A surface that mixes small hydrophobic patches with glutamines and charged side chains poses a double problem: a binder must cover the nonpolar carbon while finding partners for the polar groups it takes away from water. The helical site on a phasin domain-containing protein from Chlamydiota presented this problem to an 88-residue minibinder. All structures and binding effects described here came from computation, not measurement.

Target sequence: MEPVNPNQPPSYNQEFNQSVELFAKSFQGYQEAGFDAQKRQYEKVMNESLTIMKQAAGAMVNSHLQNLRNQLSDDLGKYMQHPDASTKAKIQEDINQLRNSSH

Starting binder sequence: EEEEEEEEESAKSGSKLKKILYRLLRENLEVIEELKRRLSAEEEEEEEEEEEEEEEEEDEEEEAELAIAWAKSAAKMARELLKSFESS

Computed backbone of the complex, before any changes:
């Protein structure tokens, strides 16, 4: 049987999952935004989501999620400096891995 | 002690996400209101000015309406996520 503490701590896992979804929606919004002010709004939200992911993964002592989150953070930084299709695809893959691993 | 504080902060972490979403919602609603005020002011100036600038005003109006639509999209996203997070 699995180690049973399904409620402990549900807020950290929920927080991580919600911050991944917030990041994903903000990244989509960033790419769809037609104005620089909107892009800046989404960028700020993406960075805040990454901070919350880091805090939640740290609280869960989950090095796999920490590594995936760090990979996403690094890829976002590269994308912001040089937006291209390759880095965009890496970010989408990172998001998918985070969704699958936090399940 | 510190672990308990971290757990209490984590219990409030849903509040952090909600605060971010509420801020995003507020910021985009403020943009919408500002753009609506600019459109109203441009209509007043257009009424006082000759029609020769009418074509440029229509292009600026279209750009402002697009910006409003995009701000509404961001507000909608924030609202949908708030509802989703409240349900869970």
């Amino acid at each position: 049987m699995e180690p049973v503490n399904p409620n402990q701590p549900p807020s950290y896992n929920q927080e991580f999952n919600q911050s991944v979804e917030l990041f994903a929606k903000s990244f989509q919004g960033y790419q769809e935004a037609g104005f620089d002010a909107q892009k800046r709004q989404y960028e700020k939200v993406m960075n805040e989501s990454l901070t919350i992911m880091k805090q939640a993964a740290g609280a869960m002592v989950n090095s796999h999620l920490q590594n995936l989150r760090n990979q996403l953070s690094d890829d976002l930084g590269k994308y912001m400096q040089h937006p291209d299709a390759s880095t965009k695809a890496k970010i989408q893959e990172d998001i998918n891995q985070l969704r699958n691993s936090s399940h | 002690e510190e672990e308990e504080e971290e757990e209490e902060e984590s219990a409030k972490s849903g509040s952090k996400l909600k605060k971010i979403l509420y801020r995003l919602l507020r910021e985009n609603l403020e943009v919408i209101e500002e753009l609506k005020r600019r459109l109203s002011a441009e209509e007043e100036e257009e009424e006082e000015e000759e029609e020769e600038e009418e074509e440029e005003e229509e292009d600026e109006e279209e750009e402002a309406e697009l910006a409003i639509a995009w701000a509404k999209s961001a507000a909608k996203m924030a609202r949908e996520l708030l509802k989703s997070f409240e349900s869970s």

The binder met the site with two helices. On the first, L17, I20, L21 and L24 faced a surface including target L22, V45 and I52, while R23 formed a salt bridge with target E48. The second ran from target F35 past Y42 to Q18. Each step applied a pair of edits to the incumbent, the best binder so far.

The first step combined N28Q and F85L. N28, on the first helix, had hydrogen-bonded to target Q41, and F85, on the second, had rested against target Q18. The variant was predicted to bind far less avidly than the incumbent. No reliable pose emerged, so the longer amide and the loss of the aromatic ring could not be judged separately.

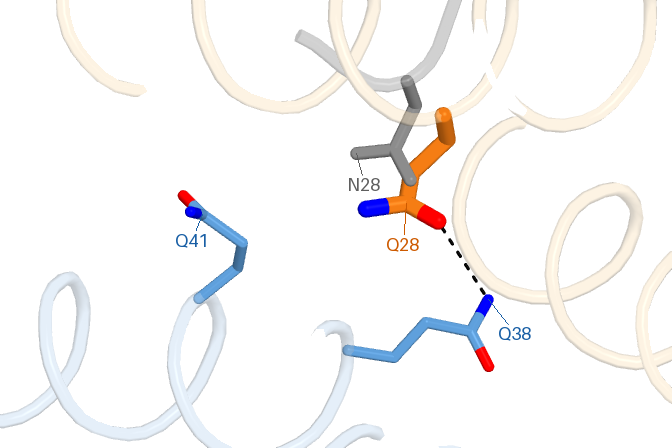
N28Q beside target Q38 and Q41, with the old side chain gray, the new one orange and target residues blue. Each close-up shows one of several predicted models, with close polar atoms joined by dashes; the discussion ignores those that don't recur across predictions.

Next came L21Y, at the first-helix leucine touching target L22, and N28W, at the amide bonded to target Q41. Predicted affinity fell sharply. The binder could not be placed with confidence; two large rings may have crowded the interface.

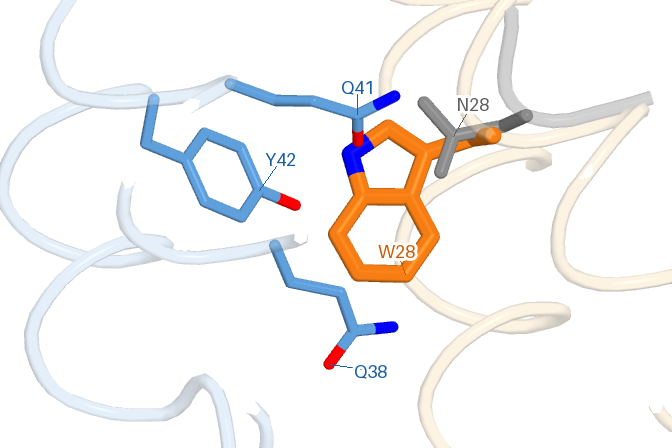
N28W near target Q38, Q41 and Y42, overlaid on the earlier pose.

The third step paired A11K, in a loop without lasting target contact, with M77H, where a second-helix methionine lay against target K25 and Y42. Together they badly hurt modelled binding. The pose was uncertain, perhaps because a rigid, polar imidazole substituted poorly for a flexible nonpolar chain.

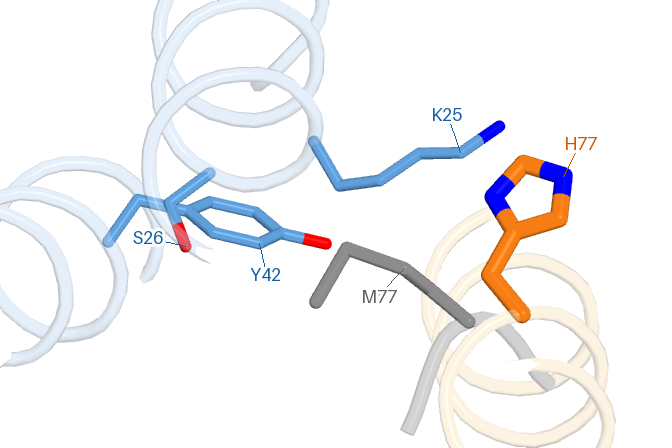
M77H with target K25, S26 and Y42.

K16W and F85I replaced a first-helix lysine hydrogen-bonded to target Q55 and the ring beside target Q18. The prediction was a decline from the incumbent. W16 touched target T51, I52 and Q55 without the hydrogen bond, and I85 still reached Q18. Broader packing may not have repaid the lost bond, although the isoleucine could also have been responsible.

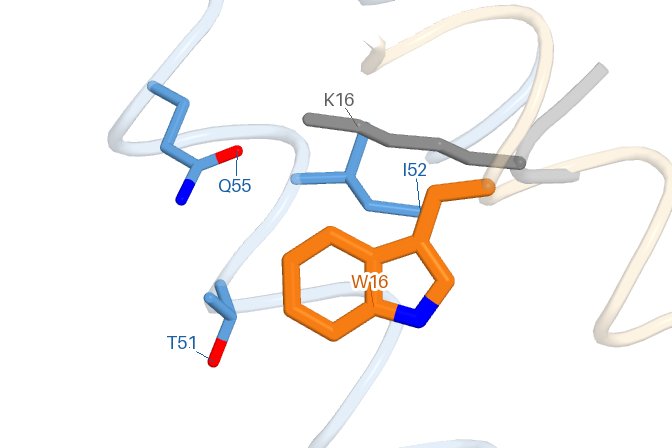
K16W with target T51, I52 and Q55.

The fifth step applied K16R at the same donor to target Q55, and L81M at a second-helix leucine touching target L22 and K25. Binding was expected to strengthen, and this variant became the incumbent. R16 kept the hydrogen bond and also lay against target I52, while M81 added target E21 to the leucine's partners. Both longer side chains plausibly helped by extending contact without surrendering any, though neither was tested alone.

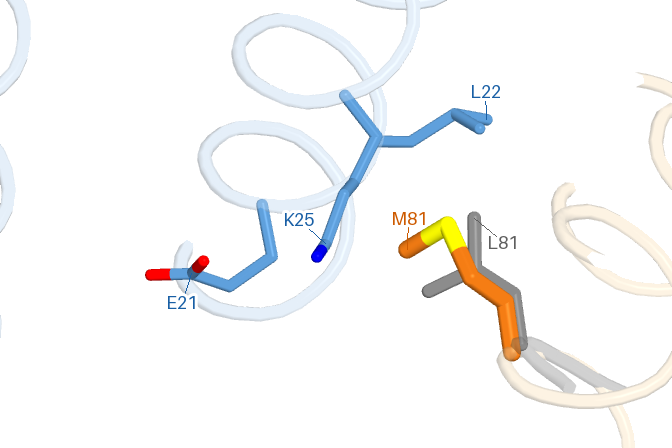
L81M with target E21, L22 and K25.

The binder was then changed by N28Q and W70K. N28 had bonded to target Q41; W70, on the second helix, had covered target G34, F35 and Q38, with a backbone hydrogen bond to Q38. Predicted binding was enhanced, and both edits were carried forward. Q28 bonded to both target Q38 and Q41. K70 retained the G34 contact and the backbone bond, and gained a hydrogen bond to the backbone of target E32. Nearby, binder V31 met target F35, binder L24 left target Q41, and binder E27 exchanged its hydrogen bond to Q41 for simple contact. The extended polar network may explain the gain. This also cast suspicion on F85L in the first step, although the background had changed.

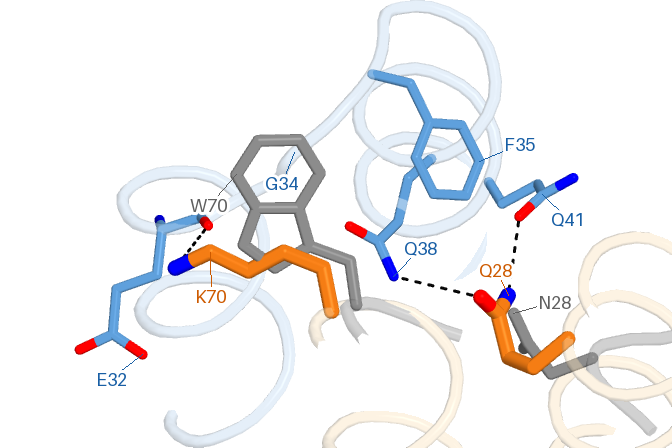
W70K and N28Q with target E32, G34, F35, Q38 and Q41.

In the seventh step, S13K altered a first-helix serine that grazed target E15, and F85N removed the ring from target Q18. The variant was likely to bind much less avidly than the incumbent. No dependable pose was found. A small amide may have offered too little surface at position 85, but the lysine could not be excluded as a cause.

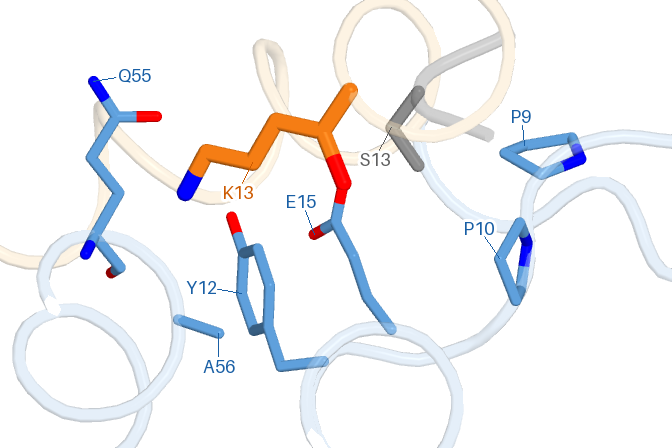
S13K with target P9, P10, Y12, E15, Q55 and A56.

K12F changed a loop residue with no persistent target partner, and A71Q a second-helix alanine against target F35. Computed affinity dropped steeply. The arrangement of the complex was unresolved; one possibility was that glutamine did not fit where a methyl group had met the ring.

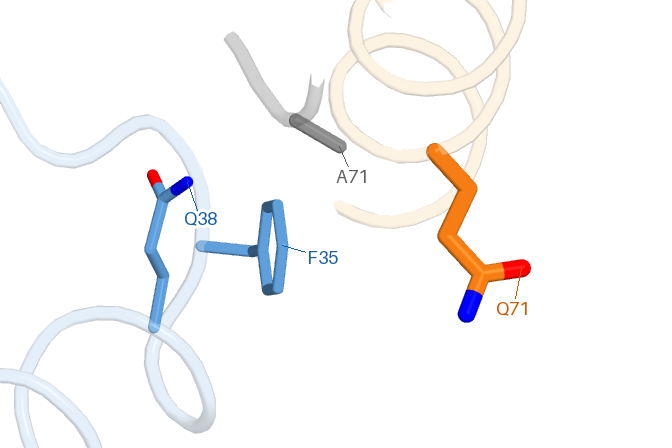
A71Q near target F35 and Q38, overlaid on the earlier pose.

The ninth step joined E27K, at the first-helix glutamate against target Q41, to F85Y, at the ring against target Q18. The pair greatly harmed predicted binding. Without a trustworthy pose, the charge reversal and the added hydroxyl remained equally plausible causes.

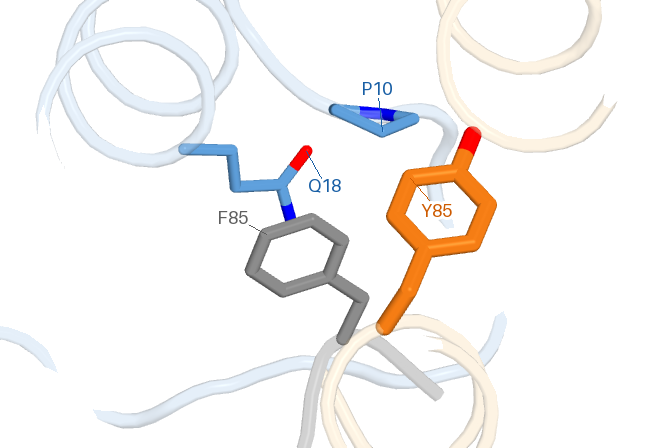
F85Y with target P10 and Q18.

L17F enlarged a first-helix leucine nestled among target E15, Q18, S19 and I52, while A74S altered a second-helix alanine in faint contact with target Q38 and Y42. The calculation indicated a large decline. F17 added target L22 to its partners, and S74 met target Y42 with a backbone hydrogen bond. Binder L24, Q28 and V31 also gained contacts with target glutamines, but V31 left target F35 and K70 lost its bonds to target E32 and Q38. The local gains may have shifted the binder at the expense of that end of the site.

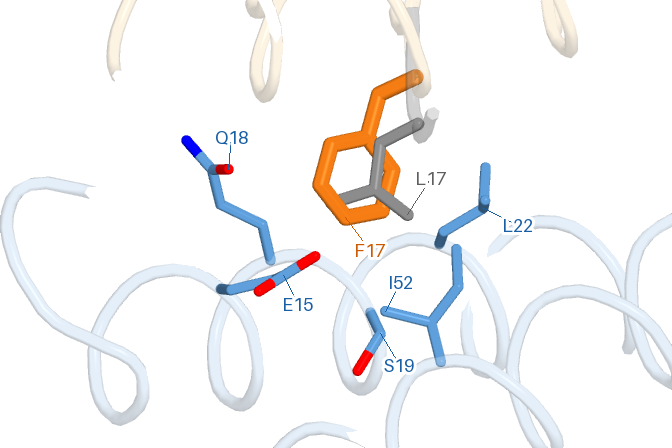
L17F with target E15, Q18, S19, L22 and I52.

The eleventh step made L17N in the same niche and S88A at the terminal serine, which had hydrogen-bonded to target Q14 and Q18. Binding was expected to weaken greatly. No convincing pose remained, consistent with losing a hydrophobic anchor, a bonding hydroxyl, or both.

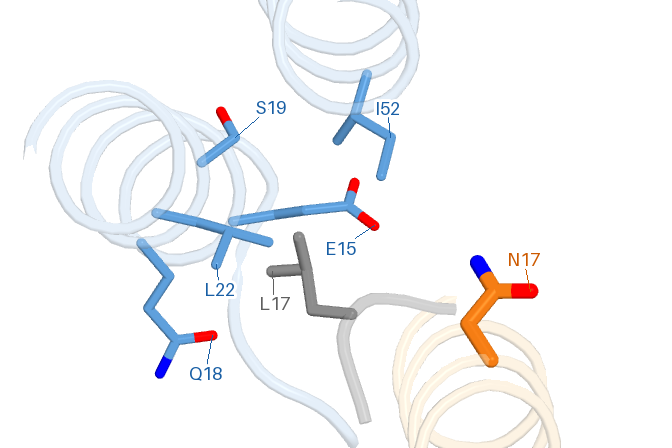
L17N near target E15, Q18, S19, L22 and I52, overlaid on the earlier pose.

E27P and F85Y then changed the residues touching target Q41 and Q18, respectively. What followed was severe impairment of modelled binding. The pose was again uncertain. Proline probably disturbed the first helix, so the tyrosine's own effect stayed unknown.

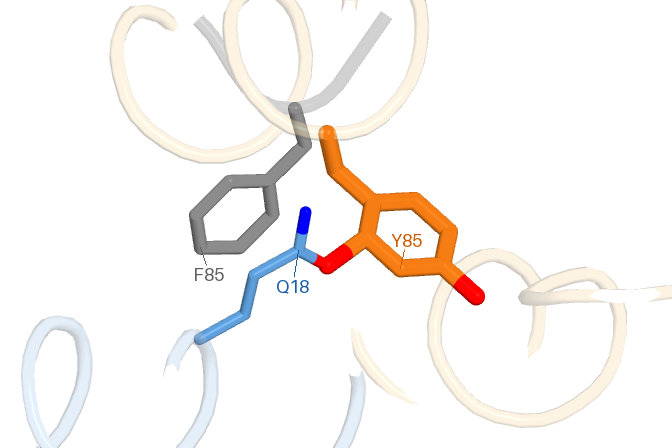
F85Y beside target Q18.

The thirteenth step combined E27A, shortening the side chain against target Q41, with M77Q, replacing the methionine against target K25 and Y42. The variant was predicted to bind far more weakly than the incumbent, and its position could not be established. Like histidine earlier, glutamine put a polar group on a largely nonpolar contact, a possible common cause.

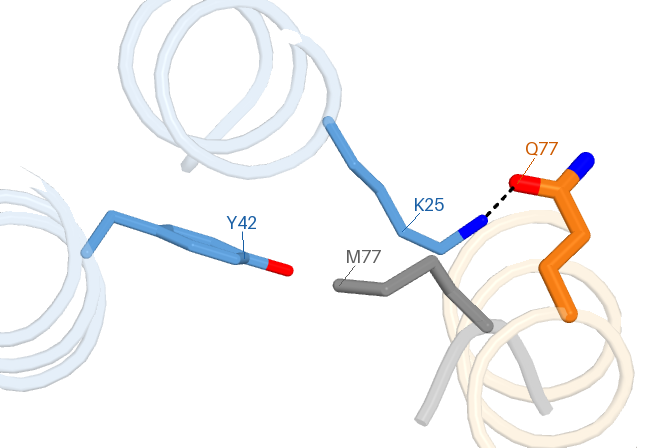
M77Q with target K25 and Y42.

L21I and E27D made conservative changes opposite target L22 and Q41, respectively. Predicted affinity fell. Both new residues kept their partners, so the contacts did not explain the loss, though isoleucine and aspartate generally favor helices less than the residues they replaced.

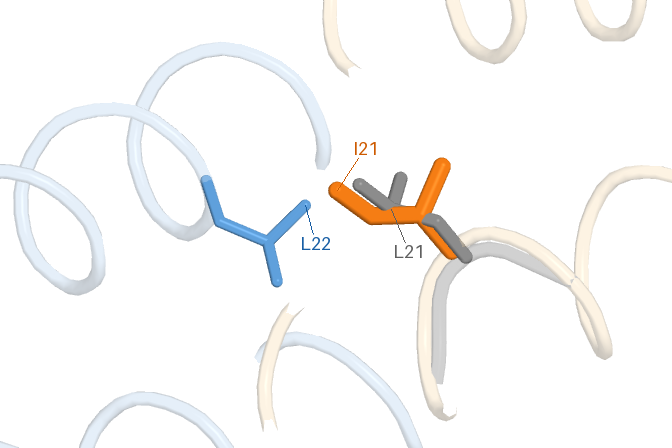
L21I beside target L22.

The fifteenth step paired G14F, at a first-helix glycine without steady target contact, with L17A, at the leucine among target E15, Q18, S19 and I52. These edits substantially hurt computed binding. No pose could be trusted; alanine may have left the leucine's niche largely empty.

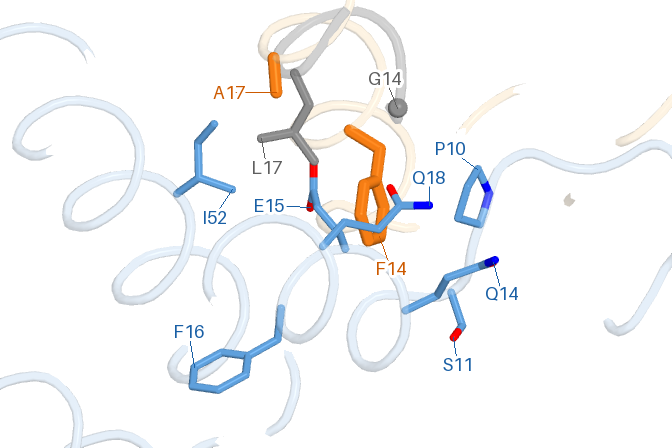
L17A and G14F near target P10, S11, Q14, E15, F16, Q18 and I52, overlaid on the earlier pose.

G14F was then combined with K70S, shortening the lysine that engaged target E32, G34 and Q38. The forecast was a decline from the incumbent. F14 found no lasting partner. S70 bonded to target Q38 and the backbone of target G34 but no longer reached E32, which may have mattered. Since a pose survived with F14, L17A became the likelier cause of the preceding large loss.

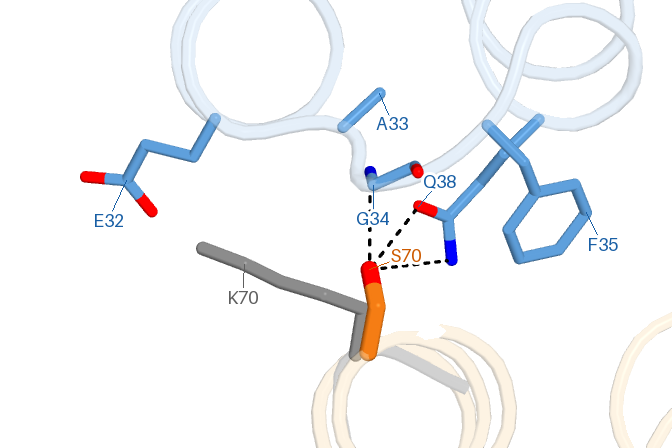
K70S with target E32, A33, G34, F35 and Q38.

In the seventeenth step, I20F replaced a first-helix isoleucine against target V45 and E48, and S88E the serine bonded to target Q14 and Q18. Binding was expected to weaken markedly. The model gave no secure placement. The ring may have been too bulky, or glutamate a poor replacement for a hydroxyl donor.

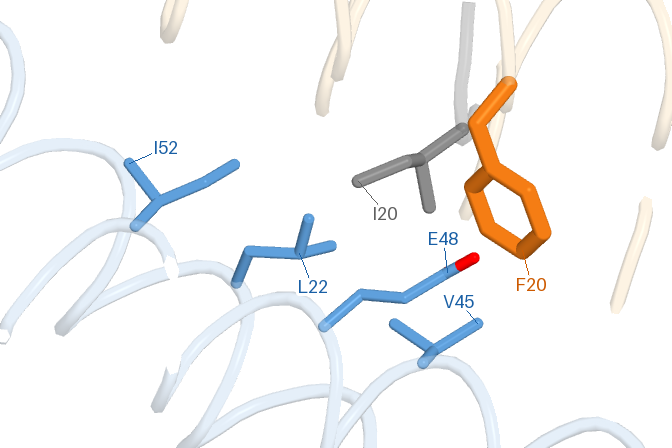
I20F near target L22, V45, E48 and I52, overlaid on the earlier pose.

L17V trimmed the leucine reaching target E15, Q18, S19 and I52, and A71P replaced the alanine against target F35. The predicted consequence was a severe impairment, with no credible pose. Valine may have underfilled the niche, while proline could have distorted the second helix.

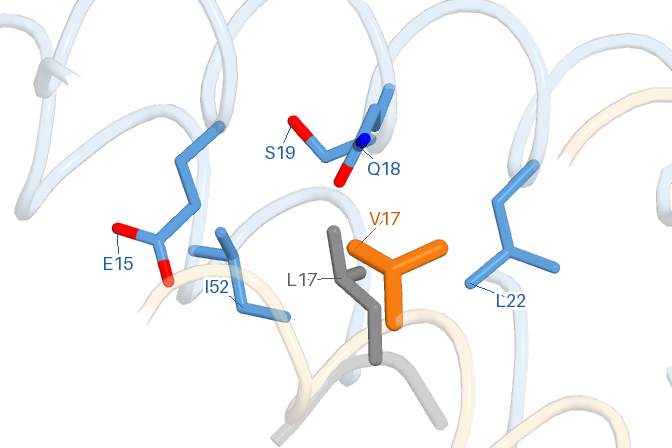
L17V with target E15, Q18, S19, L22 and I52.

K12L and G14I altered the loop and the start of the first helix, where neither old residue had a steady target partner. The variant was likely to bind far less avidly than the incumbent. Its pose was indeterminate, and the contacts offered no explanation; a change in local conformation was possible.

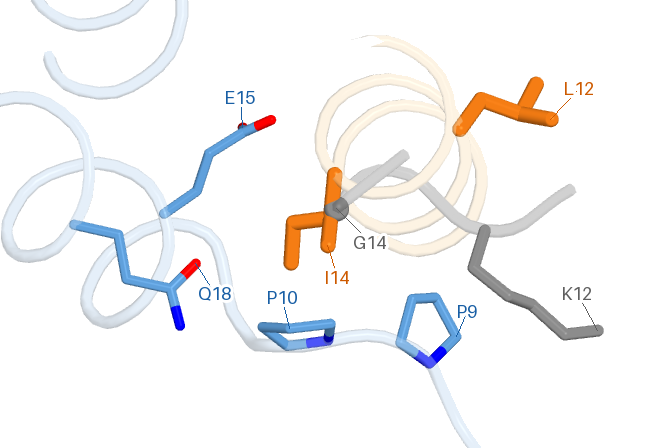
G14I and K12L near target P9, P10, E15 and Q18, overlaid on the earlier pose.

The best design overall was therefore that of the sixth step, carrying K16R, N28Q, W70K and L81M. It was predicted to bind far better than the starting binder, through a confidently modelled interface in which R16 also formed a salt bridge with target E15.

Final binder sequence: EEEEEEEEESAKSGSRLKKILYRLLREQLEVIEELKRRLSAEEEEEEEEEEEEEEEEEDEEEEAELAIAKAKSAAKMAREMLKSFESS

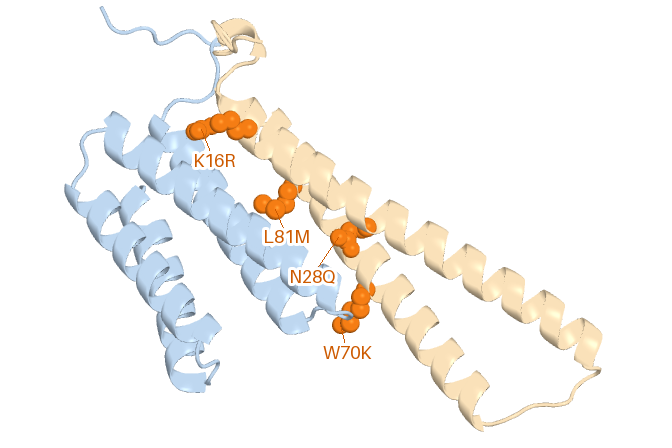
The whole final complex, with the target pale blue, the binder pale orange and side chains that differ from the start as orange spheres.

Because edits came in pairs, preferences at single positions remained inferences. The predictions favored a nonpolar core of binder L17, I20, L21, M77 and M81 over target L22, V45, I52, Y42 and the stem of K25, with F85 against target Q18 and small A67 and A71 joining V31 at target F35. Around it they favored hydrogen-bonding side chains with enough reach: arginine at 16 for target Q55 and E15, glutamine at 28 for target Q38 and Q41, and lysine at 70 for the backbone of target E32. Binder R23, E27 and S88 completed the rim, meeting target E48, Q41, and Q14 and Q18, respectively. The predictions disfavored variants that resized L17, made position 77 polar, replaced E27, F85 or S88, put proline in a helix, or added hydrophobic bulk at 12 and 14. Added contact was favored only where the important existing bonds appeared to survive.